Our target is coenzyme PQQ synthesis protein D, or PqqD, a small bacterial protein that helps make the cofactor pyrroloquinoline quinone. The site we're looking at pairs a largely hydrophobic strand with a helix carrying leucines and acidic side chains.

Here is the target: MENMSKSSRVVVAEDVVSCDLAGEAAILDLKEGIYYGLNPVGARIWNLLQEPTTVDEILKVLLEEYDVELEECRRDVCDLIKELSDNGLILVS

And here is our starting binder, a nanobody: QVQLVESGGGLVQAGGSLRLSCAASGFTSGNYNIGWYRQAPGKQRELVAAITSYDMTRYADFVKGRFTISRGNAKNTVYLQMNSLSVEDTAVYYCATAESSRLRDLEFDYWGQGTQVTVSS

Structure prediction before any mutation:
């Protein structure tokens, strides 16, 4: 389901721990015992999710840090957010 | 029709490294998860690693940082870099793929024929 509104708040889930390894992220889901990895861009997004935020706020940060077009960045951010949510790694409110 | 071709298996000494490749083709959509499974004689097939079309990855606990899954320049090619190999890693390694499956609930529809990895002590 990709019906995330612009004002939806997203944040990492409670039973998830992670560490930053050389700009990448390693994520452990404590309930399922599953390890996940994110590449450097995904790790940056994951780090922004440590505090409740919105897609628009994430985009503002990424557009300042990366040489990327807005609509491409929006699609990539929304797609990753959906994957994280589908795997129970974030909360959407 | 989805087709999967593994390569890169062989004989290696313990402590050594191998890089497996999986070339996948015939997708009807652009949203595929690709993974590696292995099966040792007398054991059940077990997940090694998987990667989404957005480069989110999952690894089995026994990997313990020794293996890395990645996509090549051709997005339909996936690699498994295996370092610090031990005799327990000896198995047939299978490439597998599924459309739109989540990494937490992996169910794979298509499988390659497998490539043998043998680690000698």
């Amino acid at each position: 389901m990709e019906n995330m509104s612009k004002s939806s708040r997203v944040v990492v889930a409670e039973d998830v721990v992670s560490c930053d390894l050389a700009g990448e992220a390693a994520i452990l889901d404590l309930k399922e015992g599953i390890y996940y990895g994110l590449n450097p861009v995904g790790a940056r997004i994951w780090n922004l999710l440590q505090e409740p935020t919105t897609v628009d706020e994430i985009l503002k940060v990424l557009l300042e840090e990366y040489d990327v077009e807005l609509e491409e960045c929006r699609r990539d951010v929304c797609d990753l957010i959906k994957e994280l949510s589908d795997n129970g790694l974030i909360l959407v409110s | 029709q989805v087709q999967l071709v593994e390569s890169g298996g062989g004989l290696v000494q313990a402590g050594g490294s191998l890089r497996l490749s999986c070339a996948a083709s015939g997708f009807t959509s652009g949203n595929y998860n690709i993974g590696w499974y292995r099966q040792a004689p007398g054991k059940q097939r077990e997940l090694v690693a998987a990667i989404t079309s957005y480069d989110m990855t999952r690894y089995a606990d026994f990997v313990k940082g020794r293996f890395t899954i990645s996509r090549g320049n051709a997005k339909n090619t996936v690699y498994l870099q295996m370092n610090s190999l031990s005799v327990e890693d000896t198995a047939v390694y299978y490439c597998a793929t599924a459309e739109s499956s989540r990494l937490r609930d992996l169910e794979f529809d298509y499988w390659g024929q497998g490539t043998q990895v043998t680690v000698s002590s």

Residues are numbered straight along each chain, with no antibody scheme. Every structure and every change in binding here is computed, not measured. Each mutant is built on, and compared with, the best design so far, which I'll call the template.

## Position 30

With serine in place of Gly30, we would expect the binder to hold the target about as tightly as the template does. Neither residue makes steady contact with the target from this spot in CDR1. We keep glycine.

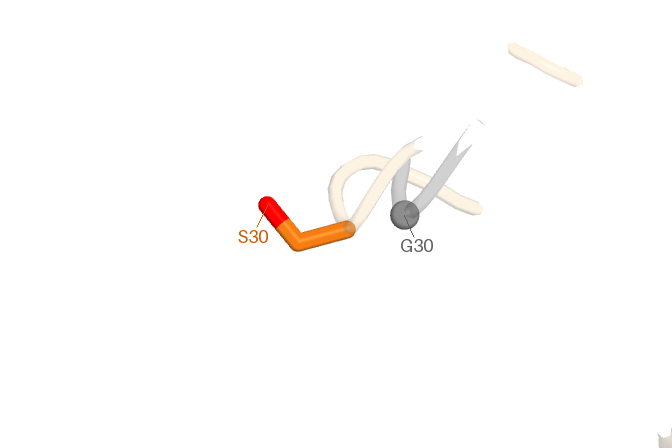
Serine in place of Gly30, with old in gray and new in orange; target residues, blue in close-ups, are too distant to appear. Here and below, any dashes link polar atoms that lie close in one sampled model; the description keeps to bonds found in a majority of the models.

## Positions 56 and 57

Now take arginine in place of Met56 and phenylalanine in place of Thr57, both in CDR2. Modeling suggests a large loss of affinity. In the template, Met56 nestles among the target's Tyr36, Leu38, Leu84 and Asn87, while Thr57 hydrogen-bonds to the backbone of target Gly37. The mutant cannot be placed reliably. A charge in that greasy patch is a plausible culprit, but we can't separate the mutations.

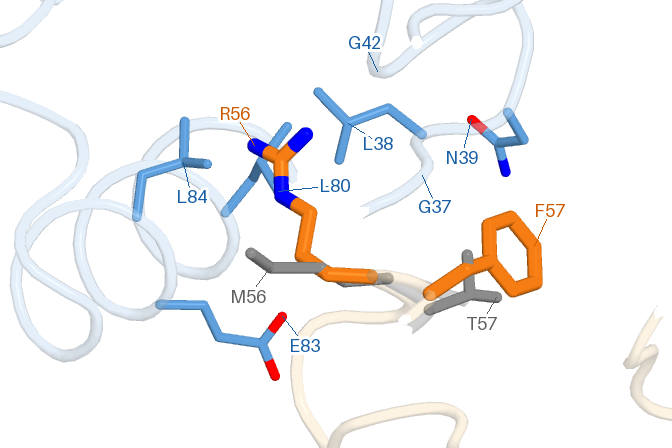
Arginine in place of Met56 and phenylalanine in place of Thr57, overlaid on the template's pose near target Gly37, Leu38 and Leu84.

## Position 103

In CDR3, the predicted effect of glutamine in place of Leu103 is detrimental to affinity. Leucine rests against target Tyr36, and its backbone hydrogen-bonds to target Asn87. The mutant's pose is uncertain, so I can only infer that a polar amide suits the aromatic ring less well.

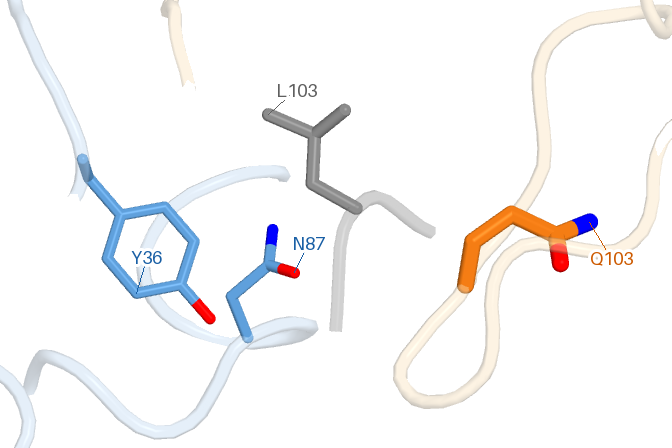
Glutamine in place of Leu103, overlaid on the template's pose beside target Tyr36 and Asn87.

## Positions 57 and 59

Aspartate in place of Thr57, with valine in place of Tyr59, registers as probably neutral for predicted affinity. Aspartate preserves the hydrogen bonds to target Gly37. Valine only grazes target Tyr35, where tyrosine had a backbone hydrogen bond, and the binder's Arg104 loses its salt bridge to target Glu32. Those losses seem tolerated or offset, and the template stands.

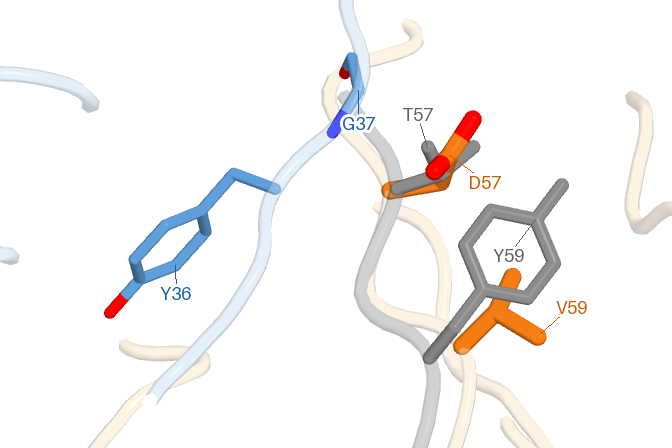
Aspartate in place of Thr57 and valine in place of Tyr59, with target Tyr36 and Gly37.

## Position 58

With asparagine in place of Arg58, the modeled complex shows impaired binding. This CDR2 arginine lies against the target's Ile34. Asparagine may be too short to do the same, though we have no trustworthy pose to check.

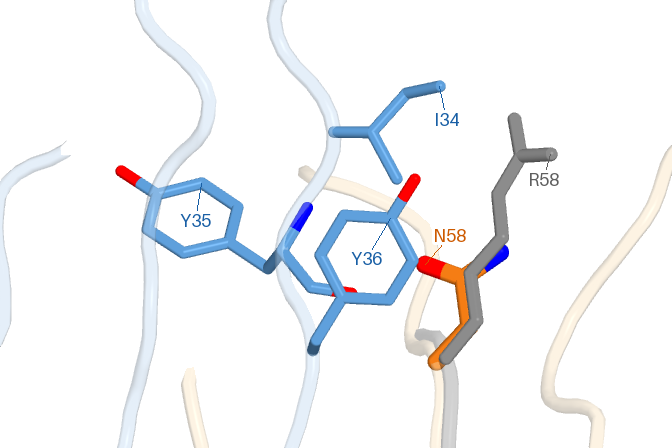
Asparagine in place of Arg58, overlaid on the template's pose beside target Ile34, Tyr35 and Tyr36.

## Position 56

Put leucine in place of Met56, and we would expect tighter binding. Leucine meets the same target residues, Tyr36, Leu38, Leu84 and Asn87, and the backbone of binder Tyr54 gains a hydrogen bond to target Glu83. Perhaps a branched, less flexible hydrophobe settles into this patch at lower cost. This mutant becomes the template.

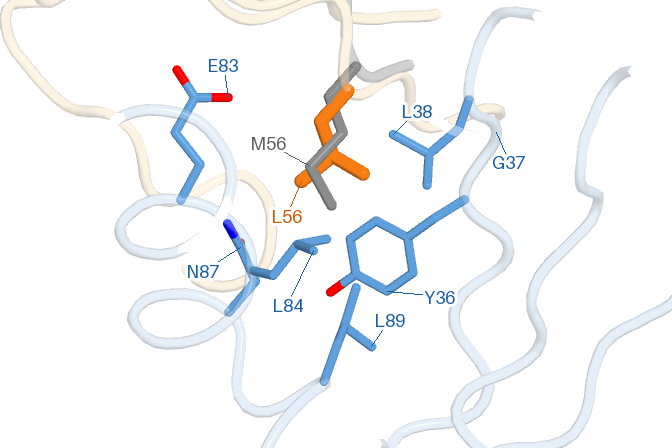
Leucine in place of Met56, among target Tyr36, Leu38, Leu84, Asn87 and Leu89.

## Position 58, with Leu56

On this template, modeling suggests that asparagine in place of Arg58 costs a great deal of affinity. Once more we remove the side chain lying against target Ile34, and no dependable pose emerges.

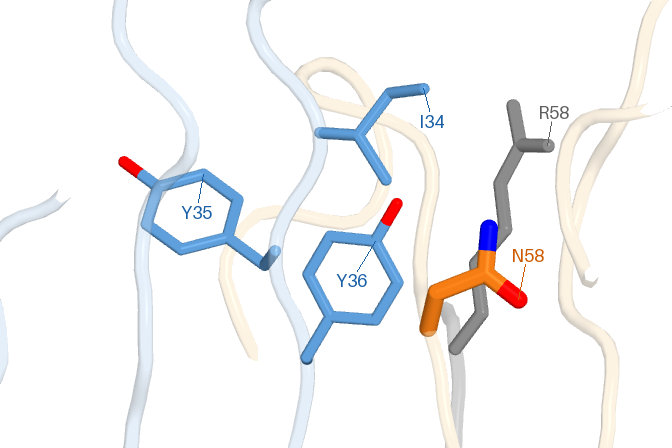
Asparagine in place of Arg58, near target Ile34, Tyr35 and Tyr36.

## Position 54

Next is alanine in place of Tyr54, in CDR2, and the predicted effect on affinity is beneficial. Tyrosine leans on Asp79 and Glu83 of the target helix and hydrogen-bonds to Asp79. Alanine gives up that bond but still touches both residues, keeps the backbone bond to Glu83, and adds contact with target Leu80. My inference is that a small side chain fits the helix more comfortably. We carry alanine forward.

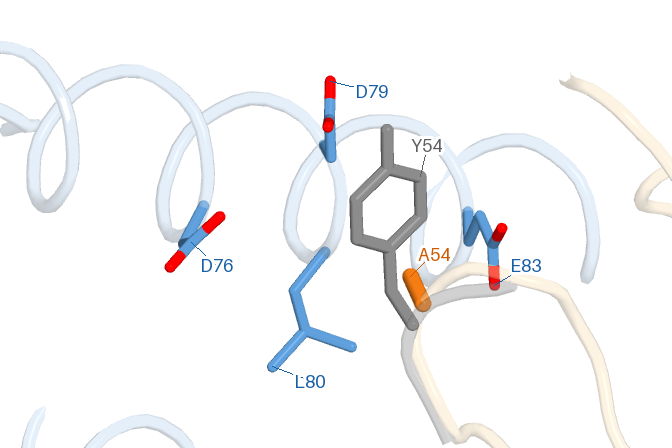
Alanine in place of Tyr54, with target Asp76, Asp79, Leu80 and Glu83.

## Position 58, with Ala54

Leucine in place of Arg58 is flagged for a large predicted loss of affinity. It keeps the contact with target Ile34 and adds Tyr36. Meanwhile, in CDR3, Leu103 comes off that same tyrosine, and Arg104 loses its packing and backbone hydrogen bond with target Asn87. A contact gained in one loop may come at another loop's expense.

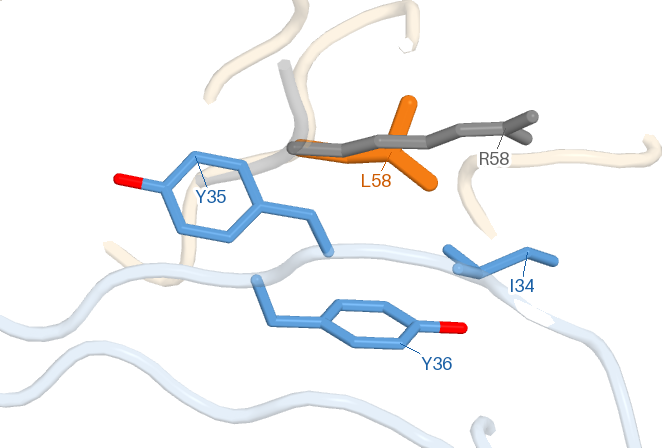
Leucine in place of Arg58, beside target Ile34, Tyr35 and Tyr36.

## Positions 57 and 58

With tryptophan in place of both Thr57 and Arg58, the complex shows severely impaired binding in the prediction. Trp57 spreads onto target Glu24, Leu38 and Asn39, keeping the backbone pairing with Gly37 but lacking threonine's side-chain bond. Trp58 covers target Ile34 and Tyr36. Elsewhere, the backbones of binder Ala54 and Arg104 lose their bonds to target Glu83 and Asn87, respectively. Bulk along the strand may unseat the binder from the helix.

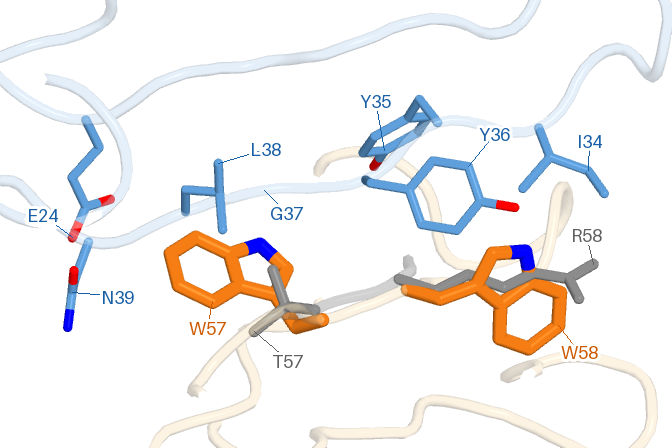
Tryptophan in place of Thr57 and Arg58, with target Glu24 and Ile34 through Asn39.

## Position 103 again

Given serine in place of Leu103, we would expect much weaker binding. Leucine's contacts with target Tyr36 and Asn87 disappear, and serine merely brushes Asp86. The binder's Ser101 also lets go of target Glu83, Asp86 and Asn87, which suggests that leucine helps seat this stretch of CDR3.

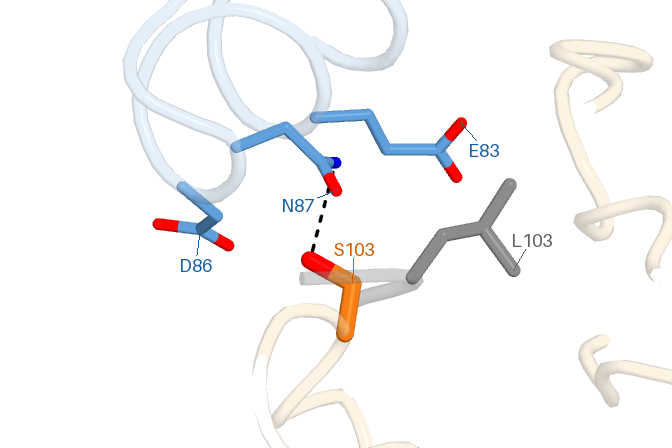
Serine in place of Leu103, with the template overlaid on the mutant's pose near target Glu83, Asp86 and Asn87.

## Back to position 58

What about lysine in place of Arg58? Modeling suggests a steep drop in affinity. Lysine keeps both the positive charge and the packing against target Ile34, so the contacts don't explain this. Arginine's flat guanidinium group may matter in a way they don't capture.

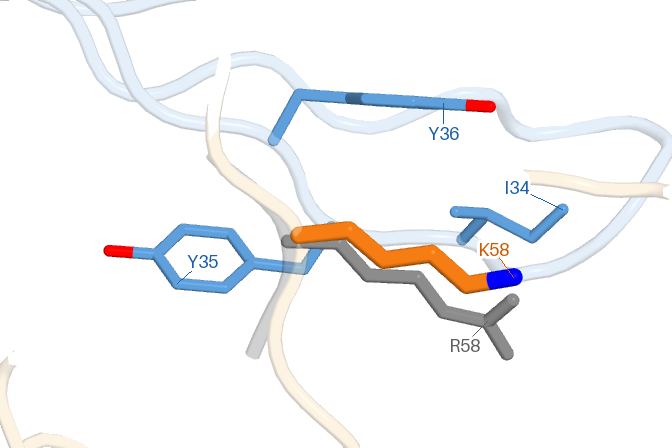
Lysine in place of Arg58, beside target Ile34, Tyr35 and Tyr36.

## Back to position 103

The computed effect of tryptophan in place of Leu103 is strongly detrimental to affinity. Tryptophan still reaches target Tyr36, but its backbone bond to target Asn87 is gone, and binder Arg104 loses its hold on Asn87 too. Being hydrophobic seems insufficient here; size and shape probably count as well.

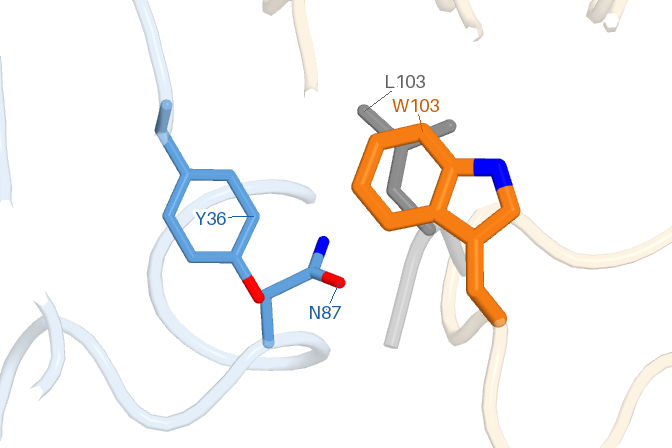
Tryptophan in place of Leu103, with target Tyr36 and Asn87.

## Positions 55 and 59

Glycine in place of Asp55, together with lysine in place of Tyr59, is flagged for a predicted gain in affinity. Position 55 only skims the target before and after, and lysine keeps the backbone pairing with target Tyr35. Relative to the template, binder Leu56 picks up packing with target Leu84 and Leu89. Glycine might relax the CDR2 turn, or a more positive binder might suit this acidic target. We can't credit either mutation alone, and both join the template.

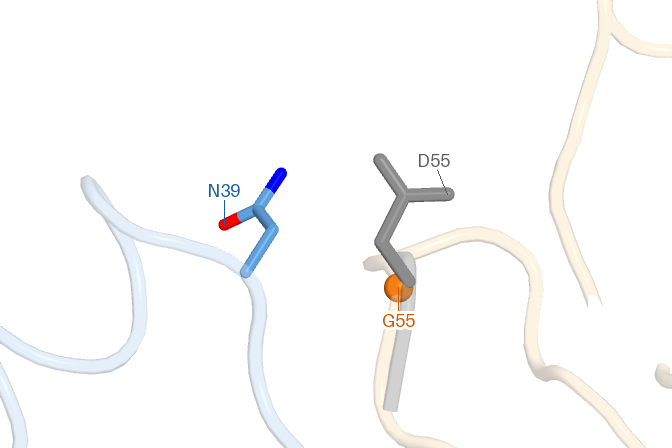
Glycine in place of Asp55, near target Asn39.

## Position 58, with Gly55 and Lys59

With asparagine in place of Arg58 on this template, the modeled complex shows greatly impaired binding. Where arginine rested on target Ile34, asparagine hardly reaches Ile34 or Tyr35. The backbone bonds from binder Lys59 to target Tyr35 and from binder Arg104 to target Asn87 also go, so the disturbance appears to involve both loops.

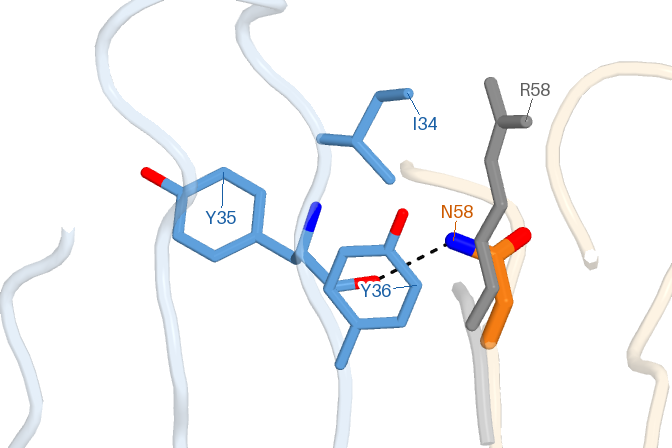
Asparagine in place of Arg58, with target Ile34, Tyr35 and Tyr36.

## Binder position 34

With threonine in place of the binder's own Ile34, in CDR1, we would expect roughly the same binding. Neither side chain engages the target consistently, which fits that result. We keep isoleucine.

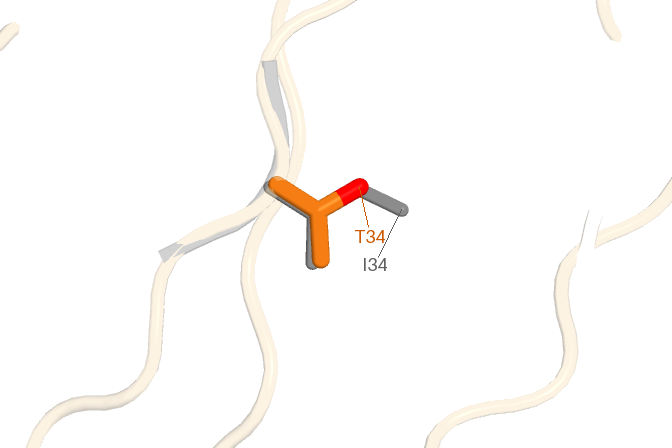
Threonine in place of binder Ile34, with no target residue near enough to draw.

## Positions 57 and 58 again

Take serine in place of Thr57 and leucine in place of Arg58. Modeling suggests the binder loses much of its affinity. Serine retains the hydrogen bonds to target Gly37, though not threonine's packing. Leucine again touches target Ile34 and Tyr36, and binder Arg104 again trades contacts with target Asn87 for Ile34. Leucine alone did likewise on an earlier template, making it the likelier cause.

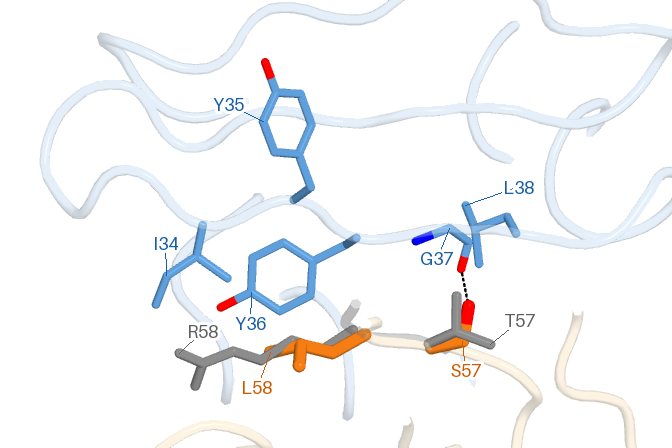
Serine in place of Thr57 and leucine in place of Arg58, along target Ile34 through Leu38.

## Position 55

For glutamine in place of Gly55, essentially no effect on affinity is expected. Glycine only skirts the target, whereas glutamine hydrogen-bonds to target Asn39. A bond at the rim may be worth little more than the bonds to water it replaces. The template keeps glycine.

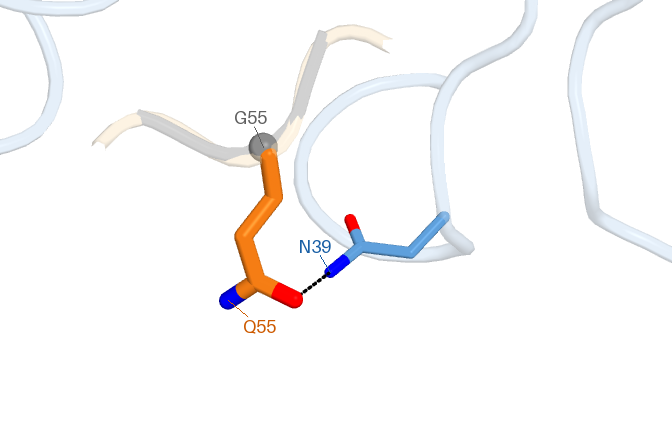
Glutamine in place of Gly55, beside target Asn39.

## What PqqD wants from a binder

Our best design has alanine in place of Tyr54, glycine in place of Asp55, leucine in place of Met56 and lysine in place of Tyr59. It is predicted to bind far better than the start, and its interface is modeled with confidence.

Here is its sequence: QVQLVESGGGLVQAGGSLRLSCAASGFTSGNYNIGWYRQAPGKQRELVAAITSAGLTRKADFVKGRFTISRGNAKNTVYLQMNSLSVEDTAVYYCATAESSRLRDLEFDYWGQGTQVTVSS

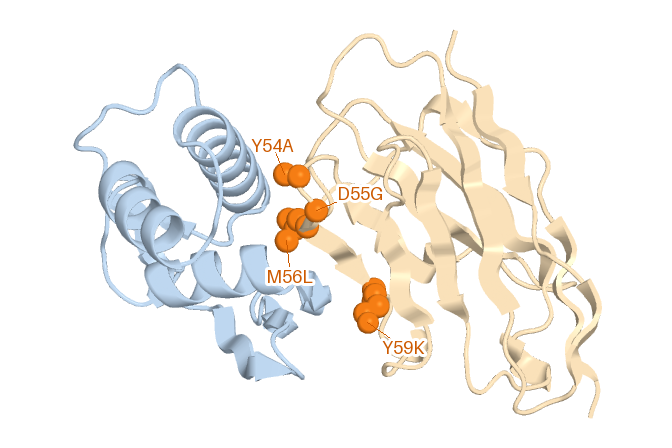
The final complex, with the target pale blue, the binder pale orange and the side chains that differ from the start as orange spheres.

So the predictions favor a CDR2 that bridges strand and helix. The backbones of binder positions 57 and 59 pair with target Gly37 and Tyr35, with some freedom in their side chains, while the hydroxyl-bearing Thr52 and Ser53 hydrogen-bond to target Glu83. Small alanine is preferred to tyrosine at 54, and leucine to methionine at 56, in the hydrophobic patch. Gly55 and Lys59 are favored as a pair, though glutamine serves about equally at 55. Position 58 wants arginine, and even lysine is no substitute.

In CDR3, the predictions favor a medium-sized hydrophobe, leucine, at 103 against target Tyr36, with the backbones of binder Ser101, Leu103 and Arg104 all bonding to target Asn87.

They disfavor polar or oversized residues at 103, arginine at 56 combined with phenylalanine at 57, and paired tryptophans at 57 and 58. More generally, they warn against extra packing on the target's strand that costs CDR3 its hold on Asn87.